The target is a DUF177 domain-containing protein from Acholeplasmataceae, possibly just one domain of it. Its site combines helical surfaces with neighbouring loops, and the binder is a nanobody.

Target sequence: MKIETKLLESKTLIDNPIDLNYLINDAADIISLNDVNVKGTIYRKYDEVTFNLTVTLDVVQKCTYTLKPVTYPLTFDTEILFSNDLETYDYVPTDIIDLDEVIFAEILLHKEVNVYHESANPSDFQDPKETHPAFKSLKEKYKD

Starting nanobody: EVQLVESGGGLVQAGGSLRLSCVASGITDNSIMMAWYRQPPGNERDWVATIVFRPIRRADSVKGRFTVSRDNAKNTLYLQMNSLEPEDTATYYCWDYNDNIWGQGTLVTVSS

Structure prediction before any mutation:
């Protein structure tokens, strides 16, 4: 879904299913993204665009050790800012916003770093992706 | 084979600025998520900033002072560091999500 920013109203409501599976080739550990729904509000103020969204889906992800599929639900709220303000922005302003890429990026930031299939043995976990504290820090940012 | 090489570290006075670079060789055009981490002397590796496609996320301790960007034509990830503090002293590492690879690191020392 592409959004032309010049055509946005000051407030736009969305509640839409989206299919992001054409993007999963950019993420090596994702097998599929099922039942993705995006709900929330898009605000436009001058040249700034703010997304206040709730994203829900089921993630099918490779087990870190066995590579077998593991399915889990994911729900998160996110606020995404397109702005020229270097202290606050998540994106610089663009004439066209690709909402699919925006939501896919948010899913990558919120998904589990490591998942484990029931057949995985704890002794097999000698070197997990412990070098993924980006997800840990993001999770701490959004917890209350 | 994918390799990441950081550069731009050095000694800088508190309040100064520094720009780190991470050049990727052999990386595919589809490196969607890259990050900067730092390891202070004698401490664990801490997250600094991440870029996914175009949006960025930053640790609270560096928000407003550091920013991350990349130049896909040069396969280069940047970390712009402003208003440096002695607590920013660390070895800075570049990381690629899909290949789960790290660079060798570049040392930043901030003197008071």

Structures and effects on binding are all a model's informed guesses, not measurements. Numbering runs sequentially along each chain, without an antibody scheme. Replaced residues belong to the binder, and the residues they contact to the target. Each design is built on, and compared with, the current lead, initially the starting nanobody.

## Design 1: position 99

Does changing aspartate 99 to arginine improve the fit with the target? Asp99, in CDR3, has no steady target contact.

Prediction: No, binding worsens. The binder has no reliable placement, and the contacts do not explain why.

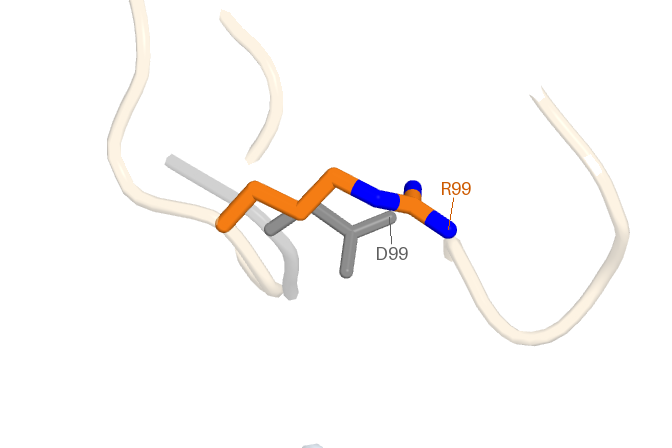
Aspartate 99 to arginine, with old side chains gray, new ones orange and target residues blue, though none is near enough to draw here. In every panel, a dashed line is a polar contact in that particular model; the text follows the consensus of the predictions, so the two can differ.

## Design 2: positions 58, 97, 98

Is replacing arginine 58 with tyrosine, tyrosine 97 with asparagine and asparagine 98 with arginine harmful or helpful? Arg58 hydrogen-bonds to the Leu86 backbone, and Asn98 to those of Asp26 and Ala28. Tyr97 rests against Ala27 and Phe135 and hydrogen-bonds to Asp29 and Lys111.

Prediction: Very harmful. No dependable complex emerges, perhaps because several hydrogen bonds are disturbed together.

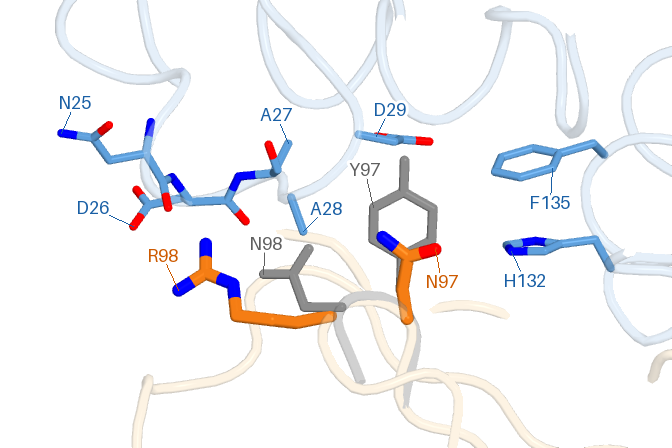
Tyrosine 97 to asparagine and asparagine 98 to arginine, overlaid on the earlier pose near target Asp26, Ala27, Asp29 and Phe135.

## Design 3: positions 53, 55, 97

Do phenylalanine 53 to glutamate, proline 55 to tryptophan and tyrosine 97 to glutamine damage the interface? Phe53 lies against Glu101 and Phe104, Pro55 against Tyr91, and Tyr97 reaches Asp29 and Lys111.

Prediction: Yes, binding likely suffers. Placement becomes uncertain. Putting a negative charge beside target Glu101 may contribute.

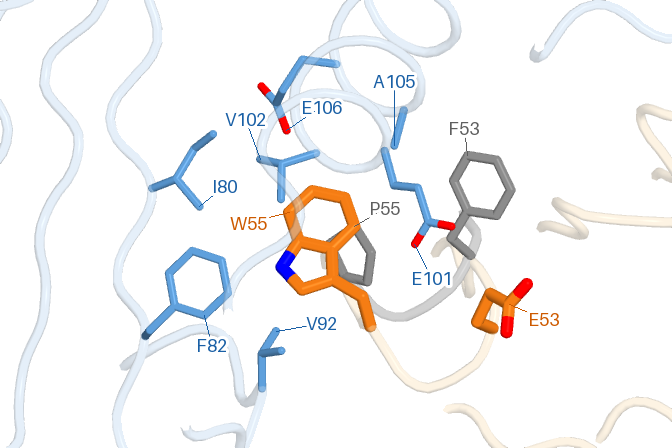
Proline 55 to tryptophan and phenylalanine 53 to glutamate, near target Phe82, Glu101 and Ala105.

## Design 4: positions 97, 98, 100

Do tyrosine 97 to methionine, asparagine 98 to glycine and asparagine 100 to isoleucine strengthen or weaken the complex? Tyr97 and Asn98 hydrogen-bond to the loop around Ala27, while Asn100 only grazes Lys129.

Prediction: They weaken it greatly. The model cannot settle on an arrangement, possibly because methionine and glycine lack the old polar groups.

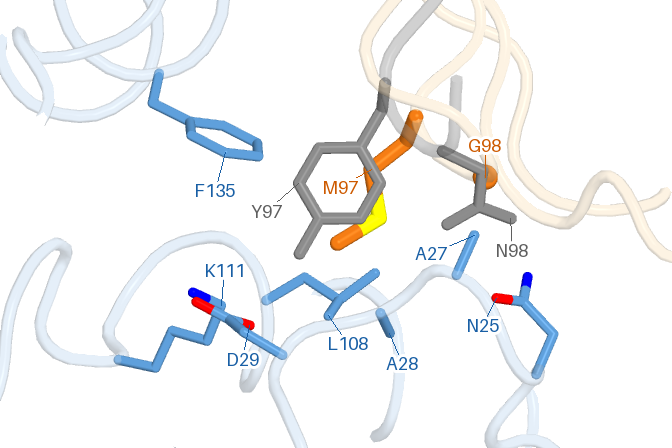
Tyrosine 97 to methionine and asparagine 98 to glycine, near target Ala27, Asp29 and Lys111.

## Design 5: positions 54, 55, 57

How would arginine 54 to aspartate, proline 55 to isoleucine and arginine 57 to lysine change engagement? In CDR2, Arg54 and Pro55 lean on Tyr91, and Arg54 pairs with Glu101. Arg57 forms salt bridges with Asp90 and Glu106 and touches Leu109.

Prediction: Engagement strengthens, and this becomes the current lead. Lys57 preserves both bridges and Ile55 still meets Tyr91, while Asp54 gives up the Glu101 pairing. Binder Tyr97 and Asn98 gain packing on Asp29 and Ala27, respectively. Removing proline may let the loop settle better, but no replacement can be credited alone.

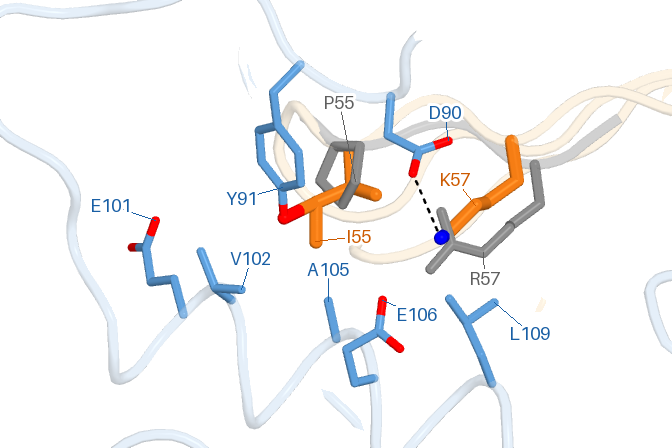
Arginine 57 to lysine and proline 55 to isoleucine, near target Asp90, Tyr91 and Glu106.

## Design 6: positions 52, 56, 97

Do valine 52 to tryptophan, isoleucine 56 to valine and tyrosine 97 to glutamine improve complementarity? Val52 sits against Ala105 and Leu109, Ile56 bonds backbone to backbone with Asp90, and Tyr97 contacts Ala27, Asp29 and Lys111.

Prediction: No, binding worsens sharply. No trustworthy pose results. Tryptophan may crowd the target helix, and glutamine may not reach tyrosine's partners.

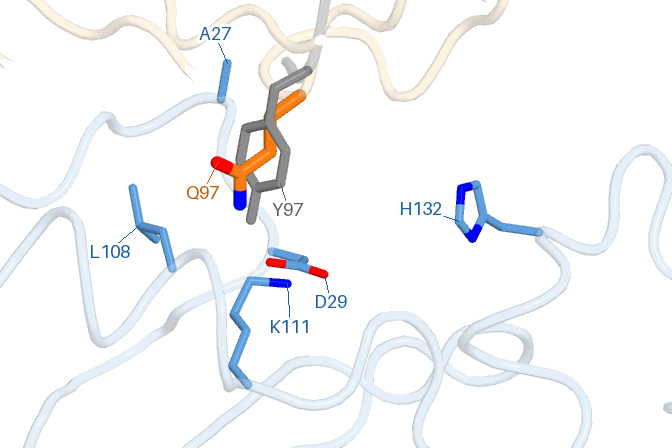
Tyrosine 97 to glutamine, near target Ala27, Asp29 and Lys111.

## Design 7: positions 53, 57, 97

Are phenylalanine 53 to asparagine, lysine 57 to leucine and tyrosine 97 to threonine harmful or helpful? Phe53 covers Glu101 and Phe104, Lys57 bridges Asp90 and Glu106, and Tyr97 bonds to Asp29 and Lys111.

Prediction: Very harmful. The binder finds no clear seat, plausibly because two aromatic rings and a complementary charge disappear.

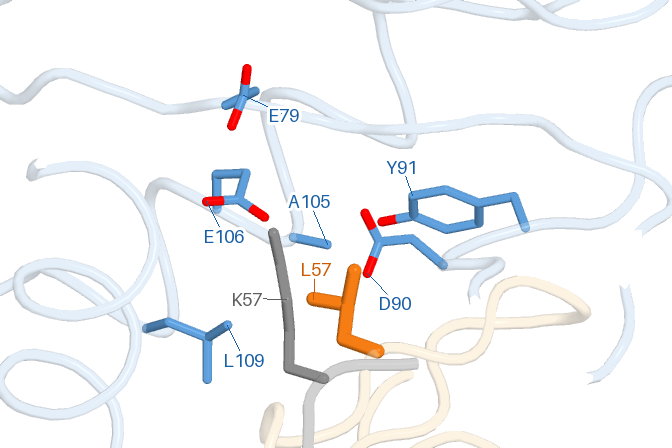
Lysine 57 to leucine, near target Asp90, Glu106 and Leu109.

## Design 8: positions 52, 54, 57

Would valine 52 to leucine, aspartate 54 to alanine and lysine 57 to serine damage the interface? Val52 contacts Ala105 and Leu109, Asp54 brushes Asp90 and Tyr91, and Lys57 pairs with Asp90 and Glu106.

Prediction: Yes, binding likely suffers badly. The pose is unresolved. Serine cannot make lysine's salt bridges, which may be part of the cause.

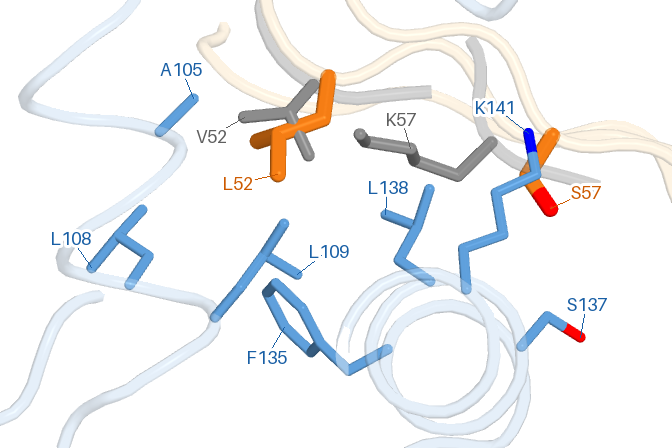
Valine 52 to leucine and lysine 57 to serine, near target Ala105, Leu108 and Leu109.

## Design 9: positions 53, 95, 97

Do phenylalanine 53 to methionine, tryptophan 95 to valine and tyrosine 97 to phenylalanine strengthen or weaken the complex? Phe53 meets Glu101 and Phe104, Trp95 rests on His132, and Tyr97 bonds to Asp29 and Lys111.

Prediction: They weaken it greatly. Met53 trades Phe104 for Leu23, Val95 loses steady contact, and Phe97 lies against His132 instead. Without the hydroxyl's hydrogen bonds, CDR3 probably holds the target loop less well.

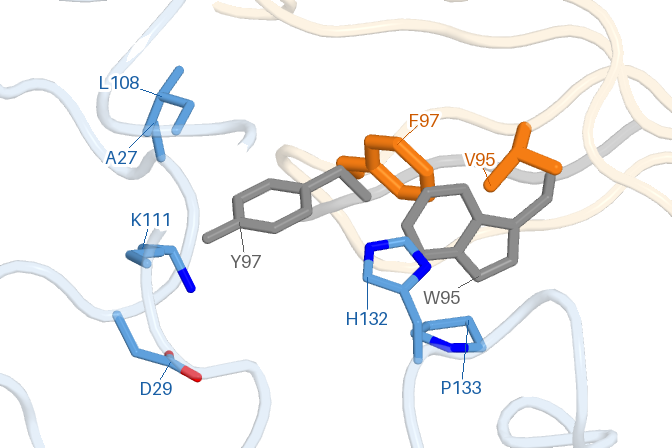
Tyrosine 97 to phenylalanine and tryptophan 95 to valine, near target Asp29, Lys111 and His132.

## Design 10: position 98

How would asparagine 98 to glycine change engagement? Asn98 hydrogen-bonds to the Asp26 and Ala28 backbones and nestles against Ala27 and Ala28.

Prediction: Engagement weakens. Gly98 only skims Ala28, and binder Tyr97 loses its Lys111 hydrogen bond and Asp29 packing. Asparagine apparently both grips the target loop and steadies its neighbour.

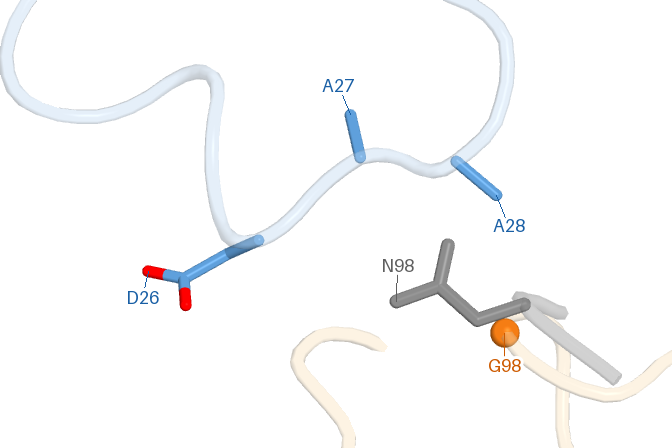
Asparagine 98 to glycine, near target Asp26, Ala27 and Ala28.

## Design 11: positions 50, 54, 97

Do threonine 50 to asparagine, aspartate 54 to tyrosine and tyrosine 97 to asparagine improve the fit? Thr50 grazes Leu109, Asp54 grazes Asp90 and Tyr91, and Tyr97 contacts Ala27, Asp29 and Lys111.

Prediction: No, binding worsens markedly. The binder shifts, with Asn50 and Tyr54 touching only lightly. Asn97, probably too short, holds nothing steadily, and binder Asn98 loses its hydrogen bonds.

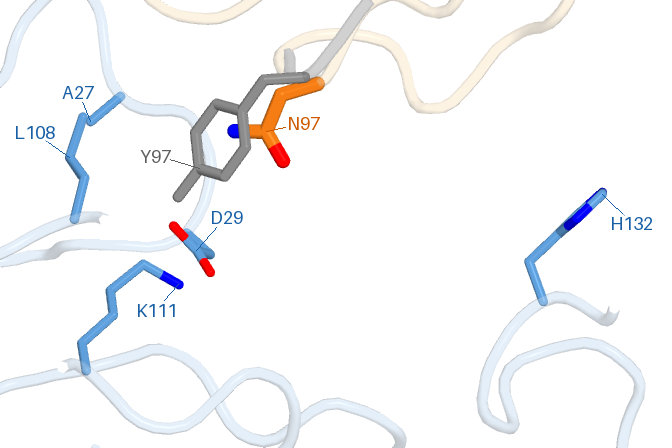
Tyrosine 97 to asparagine, near target Ala27, Asp29 and Lys111.

## Design 12: positions 52, 58, 98

Are valine 52 to isoleucine, arginine 58 to tyrosine and asparagine 98 to aspartate harmful or helpful? Val52 touches Ala105 and Leu109. Arg58 bonds to the Leu86 and Tyr89 backbones, and Asn98 to those of Asp26 and Ala28.

Prediction: Very harmful. The pose moves. Ile52 keeps valine's contacts, but Tyr58 has no steady partner and Asp98 merely brushes the loop. The lost hydrogen bonds are the likelier cause.

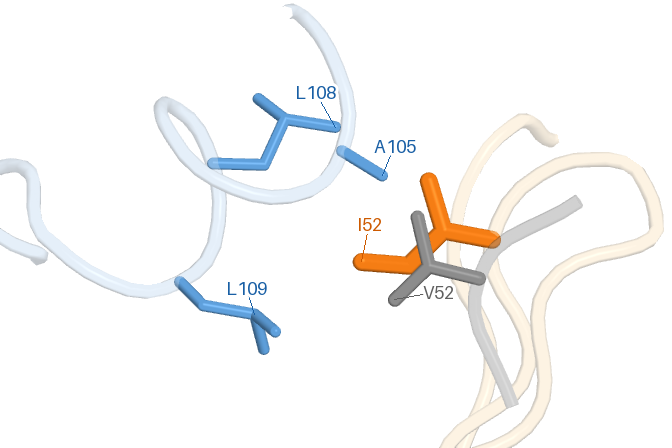
Valine 52 to isoleucine, near target Ala105, Leu108 and Leu109.

## Design 13: position 55

Does isoleucine 55 to leucine damage the interface? Ile55 lies against Tyr91.

Prediction: No, it likely benefits binding, and this becomes the current lead. Leu55 reaches Asp90, Ala105 and Leu109 as well as Tyr91. Binder Thr67 gains a hydrogen bond to Tyr89, although binder Lys57 loses its Glu106 bridge. Branching farther from the backbone seems to fill the space between target loop and helix better.

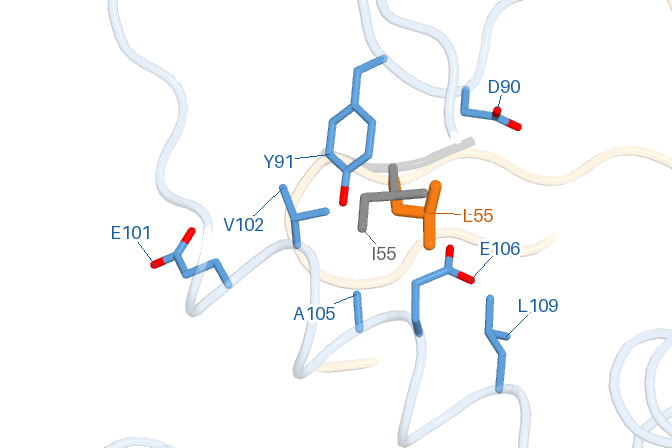
Isoleucine 55 to leucine, near target Asp90, Tyr91, Ala105 and Leu109.

## Design 14: positions 32, 57, 58

Do isoleucine 32 to valine, lysine 57 to arginine and arginine 58 to methionine strengthen or weaken the complex? Ile32, in CDR1, contacts Phe104 and Leu108. Lys57 pairs with Asp90 and touches Leu109, and Arg58 bonds to the Leu86 and Tyr89 backbones.

Prediction: They weaken it. Val32 keeps its partners and Arg57 bridges both Asp90 and Glu106, but Met58 scarcely reaches Tyr89. Losing the backbone hydrogen bonds may outweigh the added bridge.

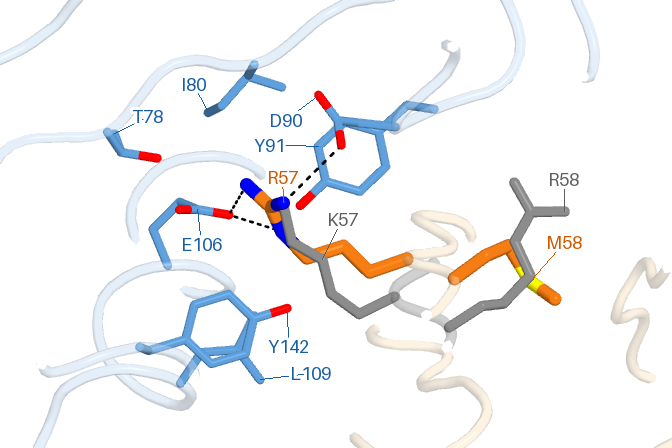
Lysine 57 to arginine and arginine 58 to methionine, near target Asp90, Tyr91 and Glu106.

## Design 15: positions 33, 52, 99

How would methionine 33 to tryptophan, valine 52 to isoleucine and aspartate 99 to arginine change engagement? Met33 touches Phe135, Val52 sits against Ala105, Leu108 and Leu109, and Asp99 has no steady partner.

Prediction: Engagement strengthens, and this becomes the current lead. Trp33 spans Leu108 and Phe135, Ile52 retains valine's contacts, and Arg99 has no steady partner either. Fuller hydrophobic packing is a plausible reason, though the replacements are not separated, and Arg99 alone fared worse in the starting nanobody.

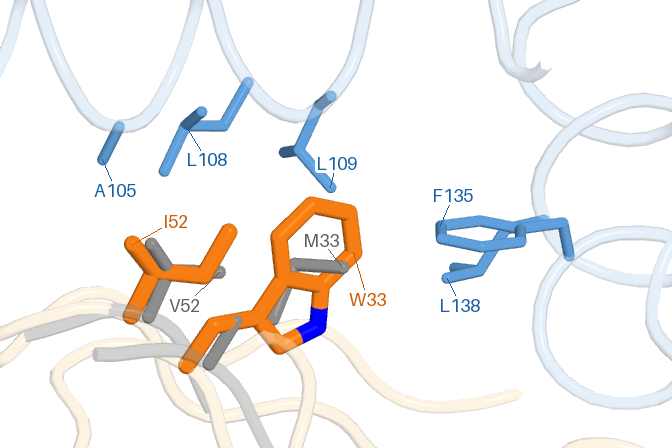
Valine 52 to isoleucine and methionine 33 to tryptophan, near target Leu108, Leu109 and Phe135.

## What the predictions favor

Design 15 is the best overall, with a confidently modelled interface and predicted binding far better than the start. It carries Trp33, Ile52, Asp54, Leu55, Lys57 and Arg99.

Final nanobody: EVQLVESGGGLVQAGGSLRLSCVASGITDNSIWMAWYRQPPGNERDWVATIIFDLIKRADSVKGRFTVSRDNAKNTLYLQMNSLEPEDTATYYCWDYNRNIWGQGTLVTVSS

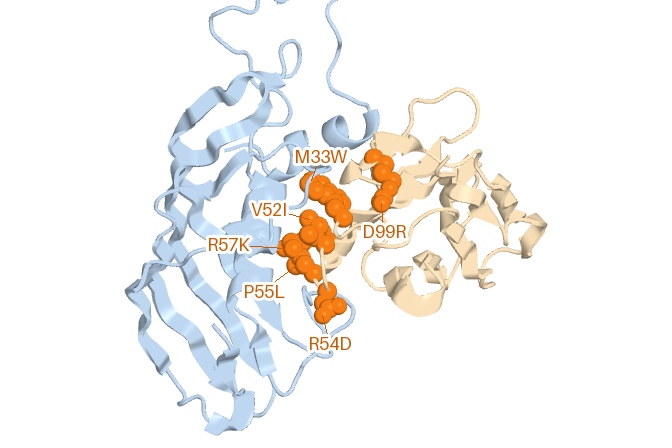
The final complex, with the target pale blue, the binder pale orange and side chains that differ from the start as orange spheres.

The predictions favor hydrophobic cover for target Phe104, Ala105, Leu108, Leu109 and Phe135, supplied by binder Ile32, Trp33, Ile52, Phe53 and Leu55. Leucine over isoleucine at 55 is the one gain isolated by a single replacement. Binder Trp95 adds an aromatic surface against target His132.

Around this core, they favor a positive side chain at binder 57 for target Asp90, the binder Ile56 backbone bond to that same residue, and binder Arg58 for the target Leu86 backbone. In CDR3, they favor Tyr97, whose hydroxyl can bond to target Asp29 and Lys111, and Asn98 against target Ala27.

They argue against glycine at binder 98, and against removing the charge at 57 or replacing Phe53, Arg58 or Tyr97, although those changes are only seen in combinations. Binder Asp54 sits near the like-charged target Glu101, so its presence in the best design is no proof that it helps.